Changing a minibinder against a DUF4494 domain-containing protein

The target was a DUF4494 domain-containing protein, possibly represented by just one of its domains. Its site was built mainly from strands, with neighboring loops and part of a helix, and mixed many lysines with a few hydrophobic side chains.

Target sequence: MIYCQVKARLDKVQEDGSLKQVSEVYLVETDCFGVAERTVQEYIAPTASGDFDIVAIARKNYAEVLRGQEDAAEKWFHCKLNLVTLDEKSGREKKSPFDLLVNADTAMDAHKRVDEHMKGSISDYIVEKVEETKILEVFAEK

The starting binder, 80 residues long: GLENLPDSLAAHIDEDGDIIIVDYDPAAPWQSPENQIVNAERDGDEFDILVFAPGDLDEEPKRLTAKTLDEIIAIAKAAV

Predicted structure:
Amino acid sequence: MIYCQVKARLDKVQEDGSLKQVSEVYLVETDCFGVAERTVQEYIAPTASGDFDIVAIARKNYAEVLRGQEDAAEKWFHCKLNLVTLDEKSGREKKSPFDLLVNADTAMDAHKRVDEHMKGSISDYIVEKVEETKILEVFAEK
Amino acid sequence: GLENLPDSLAAHIDEDGDIIIVDYDPAAPWQSPENQIVNAERDGDEFDILVFAPGDLDEEPKRLTAKTLDEIIAIAKAAV
């Protein structure tokens, strides 16, 4: 199973009455781009005030997606981590990168969720980056 | 630039500067996950690169970095 990032362009009426195209980003857990496109179209269509198009679908390589728990947060943070291990032959540190996508309201909360998720890890880890994404919703595999 | 991209590949560059390179085959399903060879996400002055294994959605992609479109094209050419 993979994650598909779906980008949409929507026409929206601004406060001054002008039309402006805005971008929206979604993530869909599916191995089929047709399912990803339909999922996002069906989500947008009931509330769209104008035209919209799906303009890009990209494969993403999140190791895990940490979804909302009791109260879903409004934002999604891309967290870049490295596991730090020791190469026994060379005696040097080895860094193994991986990515998490984290539901949180702030970068601090996203980092805290990463630390809680990594609790009990045998390997040391470094949180290299915590970056807010444009992702508005993440859809699970049906 | 894009003039160095082989005819068998196509590139999509979005308004955020993110780049998708696909293995284009007119006989194959358009916009299939199996056809994405390289995804490049802009991160400041660099790109974070995923290079996908052809035809294997379960294989872990390779991770690289690049600074220019020409480097990304070279990575894609080497992957196919």
């Amino acid at each position: 199973m993979i994650y598909c990032q779906v980008k949409a362009r929507l026409d929206k009426v601004q406060e001054d009455g002008s039309l402006k195209q805005v971008s929206e980003v979604y993530l869909v857990e599916t191995d089929c781009f047709g399912v990803a496109e339909r999922t996002v179209q069906e989500y947008i269509a009931p509330t769209a005030s104008g035209d919209f198009d799906i303009v890009a679908i990209a494969r993403k390589n999140y190791a895990e997606v940490l979804r909302g728990q009791e109260d879903a947060a409004e934002k999604w943070f891309h967290c870049k981590l490295n596991l730090v291990t020791l190469d026994e032959k060379s005696g040097r540190e080895k860094k193994s990168p991986f990515d998490l996508l984290v539901n949180a309201d702030t970068a601090m909360d996203a980092h805290k969720r990463v630390d809680e998720h990594m609790k009990g890890s045998i390997s040391d880890y470094i949180v290299e980056k915590v970056e807010e994404t444009k992702i508005l919703e993440v859809f699970a595999e049906k | 630039g894009l003039e160095n991209l082989p005819d068998s590949l196509a590139a999509h560059i979005d308004e955020d500067g993110d780049i998708i390179i696909v293995d284009y085959d007119p006989a194959a399903p358009w916009q299939s996950p199996e056809n994405q060879i390289v995804n490049a996400e802009r991160d400041g002055d660099e790109f974070d690169i995923l290079v996908f294994a052809p035809g294997d959605l379960d294989e872990e992609p390779k991770r690289l970095t690049a600074k220019t479109l020409d480097e990304i094209i070279a990575i894609a050419k080497a992957a196919v």

All structures were modeled, and every statement about binding is a prediction drawn from them, not a measurement. Each variant was compared with the working design, the best one up to that point. Changes always refer to the binder.

1. The Ile20→Leu + Arg63→Trp variant was predicted to bind less strongly. Both isoleucine and leucine at strand position 20 rested against target Ala58. On another strand, tryptophan kept Arg63's contact with target Pro97 and reached target Lys80, but could not replace its salt bridge to target Asp99. Neither change could be blamed alone, and the starting design stayed.

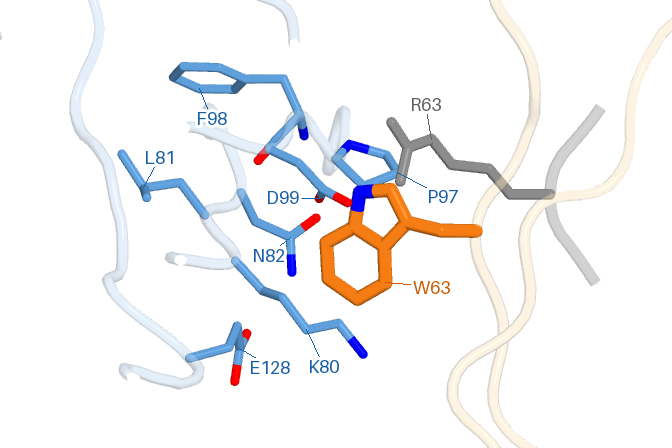
Arg63→Trp near target Lys80, Pro97 and Asp99, with the old side chain gray, the new one orange and target residues blue. Dashes in these pictures mark polar contacts in a single prediction; the text goes by what most predictions agree on, which may be fewer bonds.

2. Adding His12→Lys + Asp16→Ile was expected to make binding much weaker, and no reliable complex emerged. His12, on a strand, had only grazed target Val55 and Ala56, while loop residue Asp16 had paired with target Lys7 and Lys134. Removing an acid and adding a base plausibly suited this positive surface poorly. Both were dropped.

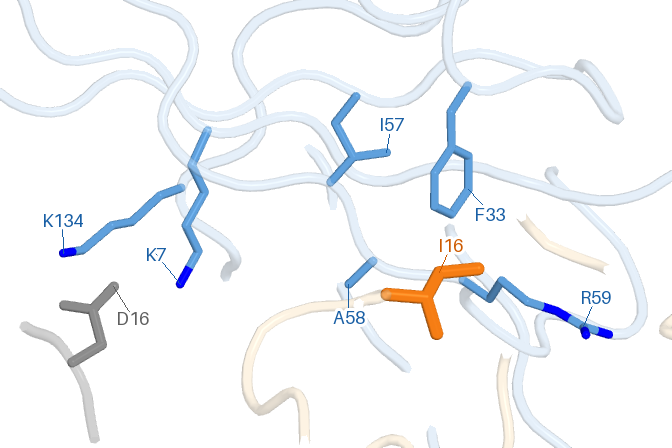
Asp16→Ile, overlaid on the earlier pose, near target Lys7 and Lys134.

3. Under Glu15→Val + Asp48→Phe, computed affinity fell sharply, and the binder had no dependable placement. Loop residue Glu15 had formed a salt bridge to target Arg9 and a hydrogen bond to target Ser23; strand residue Asp48 had paired with target Lys80. Hydrophobic side chains can supply none of these bonds, which may explain the loss. Neither was kept.

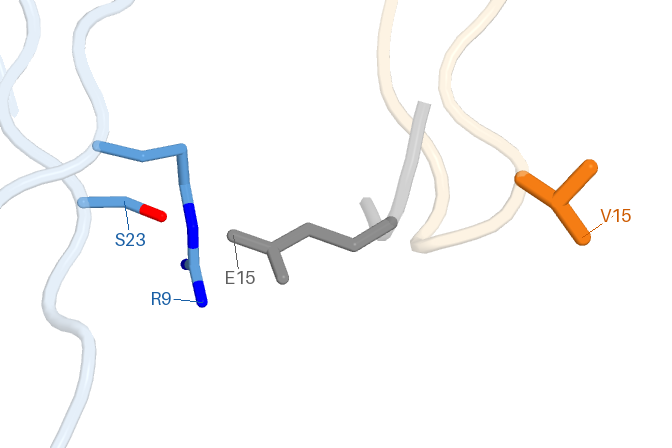
Glu15→Val, overlaid on the earlier pose, beside target Arg9 and Ser23.

4. Asp14→Ser + Gln31→Leu shifted modeled binding unfavorably and was set aside. Strand residue Asp14 had formed a salt bridge with target Lys7, which the short, neutral serine hardly reached. Loop position 31 only brushed target Phe33 before and after, so the missing charge seemed the likelier cause.

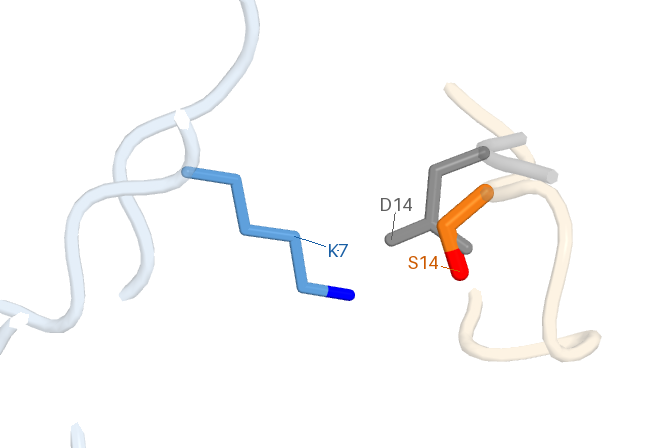
Asp14→Ser beside target Lys7.

5. The Gln36→Trp + Glu60→Thr variant was predicted to bind more weakly and was discarded. From its loop, Gln36 had hydrogen-bonded to the backbone of target Ile57 and Arg59. Tryptophan spread across target Phe33, Ile57, Ala58 and Arg59 without making those bonds, and binder Ile20 left target Ala58. Threonine also lost loop residue Glu60's hydrogen bond to target Asn61. Broader packing apparently did not compensate.

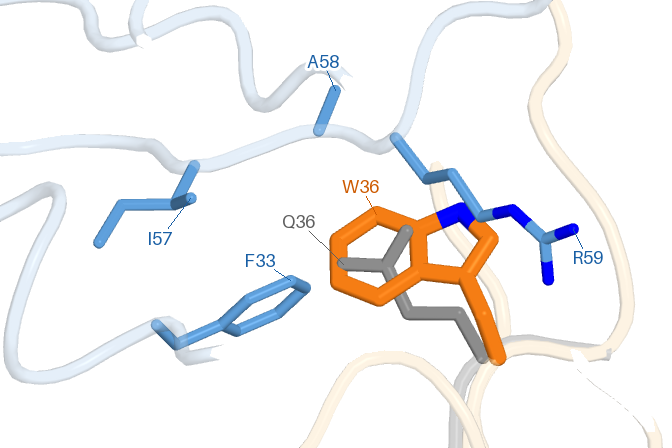
Gln36→Trp among target Phe33, Ile57, Ala58 and Arg59.

6. Adding Ile20→Ala + Gln36→Val was expected to loosen binding, so the working design stood. Alanine no longer stayed against target Ala58. Valine preserved Gln36's packing on target Phe33 and Arg59, but had no amide to bond with the target backbone. Either loss could have mattered.

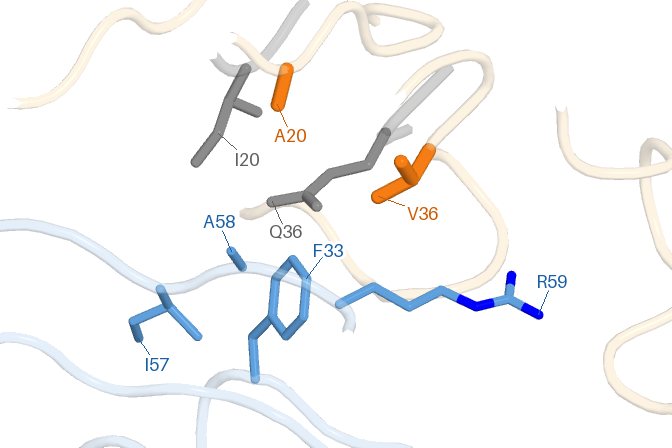
Ile20→Ala + Gln36→Val near target Phe33, Ile57, Ala58 and Arg59.

7. Under Leu57→Val + Arg63→Val, computed affinity held about steady, and neither change was adopted. Like leucine, valine at loop position 57 touched target Ile2; it added packing and a main-chain hydrogen bond with target Arg59. Val63 retained target Pro97 but gave up the salt bridge to target Asp99. That bridge therefore looked dispensable, unless the gains at 57 masked its loss.

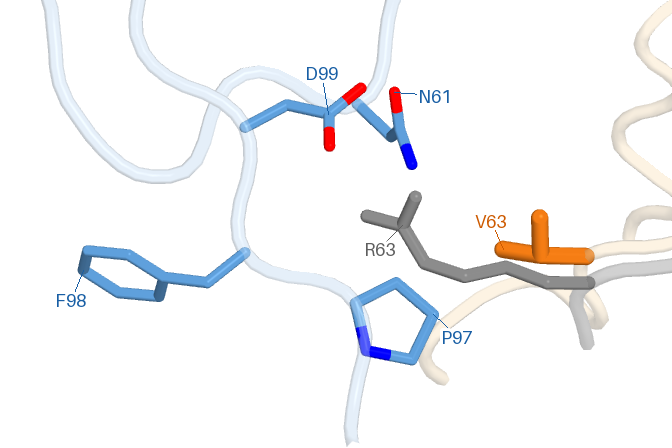
Arg63→Val near target Pro97 and Asp99.

8. Asp43→Asn + Asp48→Ser worsened modeled binding greatly, leaving no trustworthy pose, and was rejected. On adjacent strands, Asp43 had paired with target Lys80 and Lys129, and Asp48 with target Lys80. Both replacements were polar but neutral, suggesting that these lysines needed a negative charge opposite them.

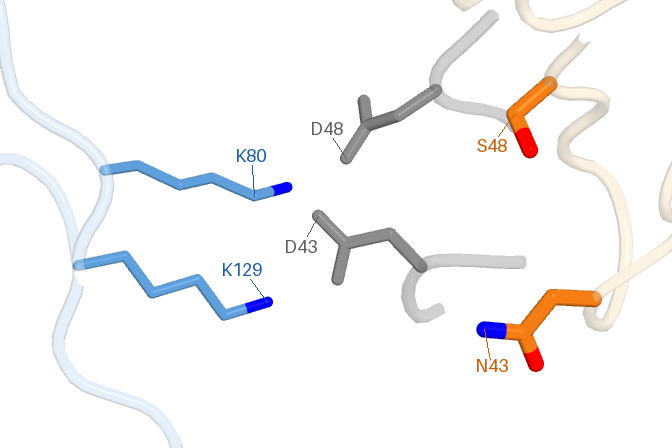
Asp43→Asn + Asp48→Ser, overlaid on the earlier pose, facing target Lys80 and Lys129.

9. The Trp30→Tyr + Leu50→Phe variant was predicted to bind more strongly and became the working design. Neither aromatic at loop position 30 held a lasting target contact. Phenylalanine at strand position 50 lay against target Asn61, as leucine had, perhaps covering it better with its flat ring. Elsewhere, binder Leu57 gained a main-chain bond to target Arg59, while binder Pro33 lost one. The contacts did not single out a cause.

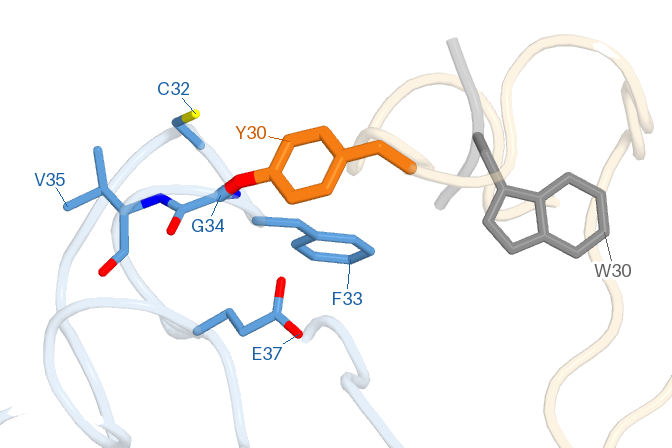
Trp30→Tyr near target Cys32, Phe33 and Glu37.

10. Adding Ile49→Val + Gly55→Lys was expected to make binding tighter, and both were carried forward. Neither strand position 49 nor loop position 55 touched the target consistently, before or after, and binder Asp18 lost its salt bridge to target Lys7. The contacts did not explain this gain.

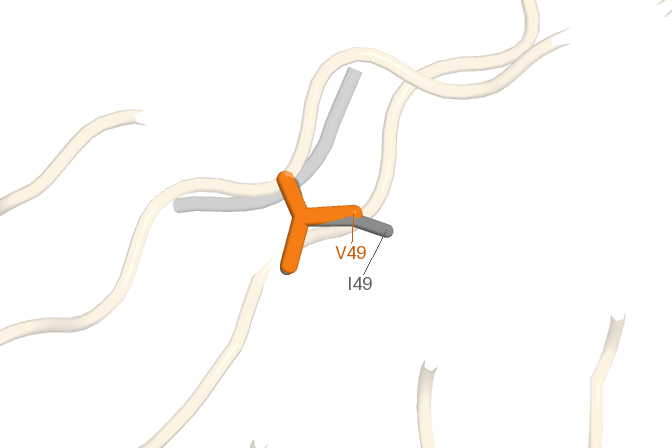
Ile49→Val, with no target residue close enough to be drawn.

11. Under Gln36→Met + Leu57→Val, computed affinity went down, and the pair was dropped. Methionine lay against target Phe33 and Ala58 but lacked glutamine's hydrogen bond to the backbone of target Arg59. Val57 kept its own main-chain bond to that residue and touched target Ile2. With valine apparently tolerated in variant 7, suspicion fell on losing Gln36.

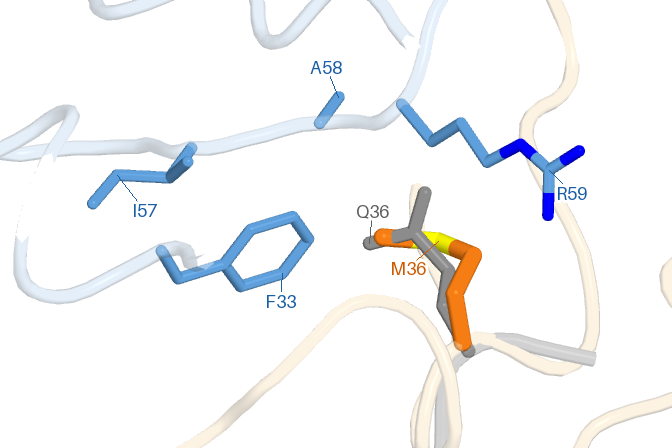
Gln36→Met near target Phe33, Ala58 and Arg59.

12. Pro33→Ser + Phe50→Ser moved modeled binding in an unfavorable direction and was not retained. Loop residue Pro33 had nestled against target Ile2 and Phe33; serine kept only the latter and bonded to the backbone of target Asp31. Ser50 still touched target Asn61 and added a hydrogen bond to it. The new bonds probably did not repay the lost nonpolar surface or proline's rigidity.

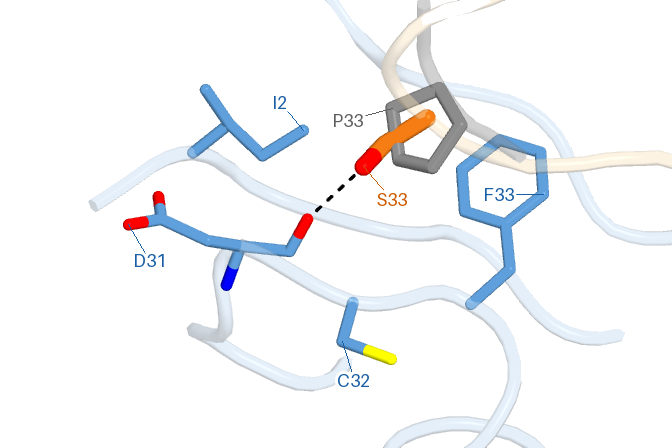
Pro33→Ser near target Ile2, Asp31 and Phe33.

13. The Gln31→Asn + Ser32→Asn variant was predicted to bind about as strongly, leaving the working design unchanged. Both loop positions had skimmed target Phe33. Asn31 settled against that ring while Asn32 stayed marginal, consistent with a tolerant edge of the interface.

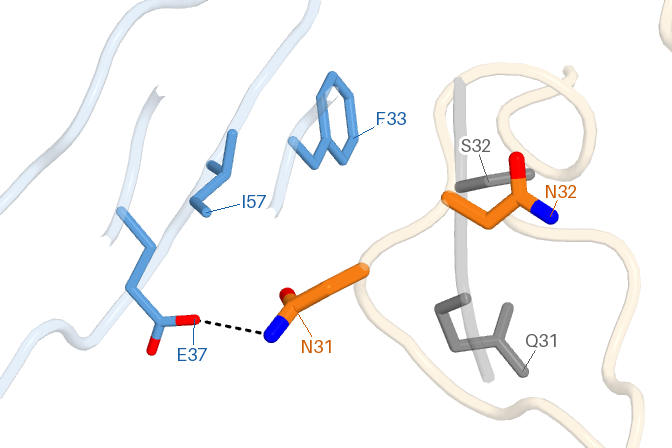
Gln31→Asn + Ser32→Asn near target Phe33, Glu37 and Ile57.

14. Adding Asp18→Gln + Leu57→Met was expected to weaken binding greatly, and both were discarded. Strand residue Asp18 had only lightly touched target Lys7; glutamine made faint contacts with target Gln5, Lys7, Ala58 and Lys60. Methionine kept the main-chain bond to target Arg59 and packed against target Ile2, Asp31 and Arg59, while binder Pro33 and Gln36 each lost some packing. Removing negative charge near lysines may have contributed, but the contacts hardly accounted for so large a drop.

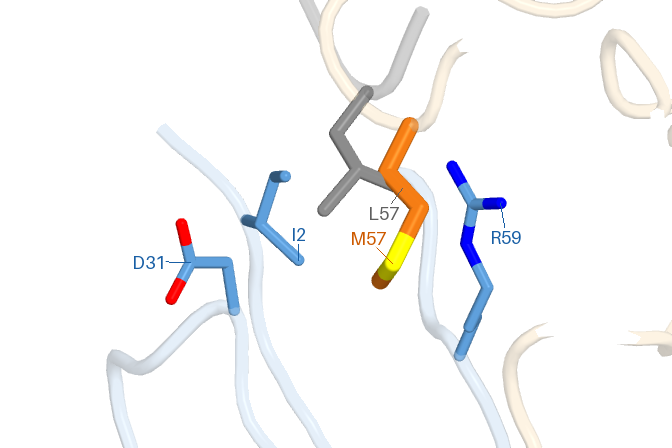
Leu57→Met among target Ile2, Asp31 and Arg59.

15. Under Gln31→Ser + Glu41→Arg, computed affinity went up, giving a new working design. Where glutamine had grazed target Phe33, Ser31 formed a backbone-to-backbone hydrogen bond with target Ile57. At strand position 41, arginine replaced a salt bridge to target Lys60 with a nearby like charge, but hydrogen-bonded to target Tyr62 and His78 and lay against the latter. Binder Asp14 switched from target Lys7 to Lys60 and Gln5, and binder Glu15 from target Arg9 to Lys7, which binder Asp16 released. This rearrangement may have made the charge reversal affordable, though neither change was tested alone.

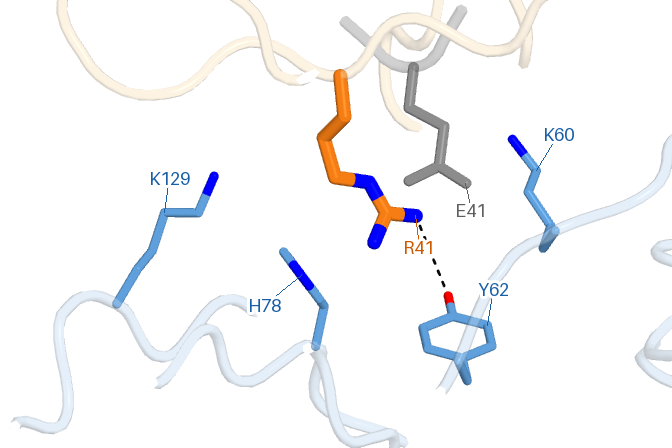
Glu41→Arg near target Lys60, Tyr62 and His78.

16. Asp14→Asn + Phe52→Asp shifted modeled binding sharply for the worse, with no credible pose, and was rejected. Asparagine could in principle preserve Asp14's hydrogen bond to target Gln5, but not its salt bridge to target Lys60. Strand residue Phe52 had rested on target Arg59, and aspartate, despite its complementary charge, offered no comparable flat surface. Either loss could have been responsible.

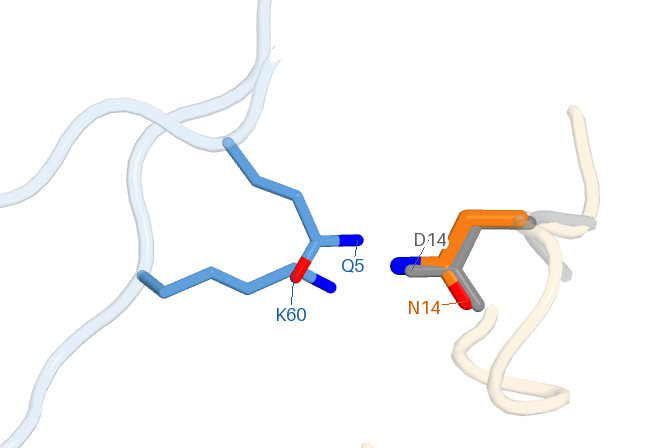
Asp14→Asn, overlaid on the earlier pose, near target Gln5 and Lys60.

The best design was variant 15, carrying Trp30→Tyr + Gln31→Ser + Glu41→Arg + Ile49→Val + Leu50→Phe + Gly55→Lys. It was predicted to bind far better than the start, through a confidently modeled interface in which Tyr30 now lay against target Val55 and Ala56.

Final sequence: GLENLPDSLAAHIDEDGDIIIVDYDPAAPYSSPENQIVNARRDGDEFDVFVFAPKDLDEEPKRLTAKTLDEIIAIAKAAV

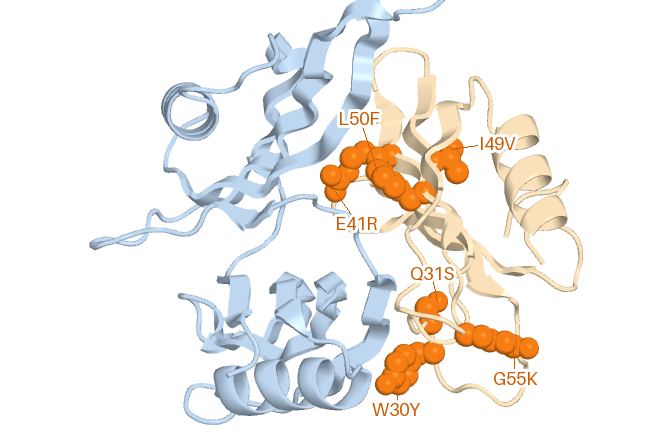
The final complex, with the target pale blue, the binder pale orange and side chains differing from the start as orange spheres.

Because changes came in pairs, the lessons for single positions remain inferences. The predictions favored acids facing the target's lysines: binder Asp14 and Asp18 at Lys60, Glu15 at Lys7, Asp43 and Asp48 at Lys80, and Asp43 also at Lys129, with binder Asp16 beside target Lys134. Every variant that neutralized one of these fared worse. Position 41 was different, accepting an arginine that reached target Tyr62 and His78.

The predictions also favored hydrogen bonds to the target backbone at Ile57 and Arg59, supplied by the side chain of binder Gln36 and the main chain of Ser31. Around these, they favored nonpolar cover: binder Ile20 on target Ala58, Pro33 and Leu57 on target Phe33, Phe50 on target Asn61, and Phe52 on target Arg59. They argued against removing the lysine-facing acids, making position 36 hydrophobic, or exchanging the rings at 33, 50 and 52 for small polar side chains.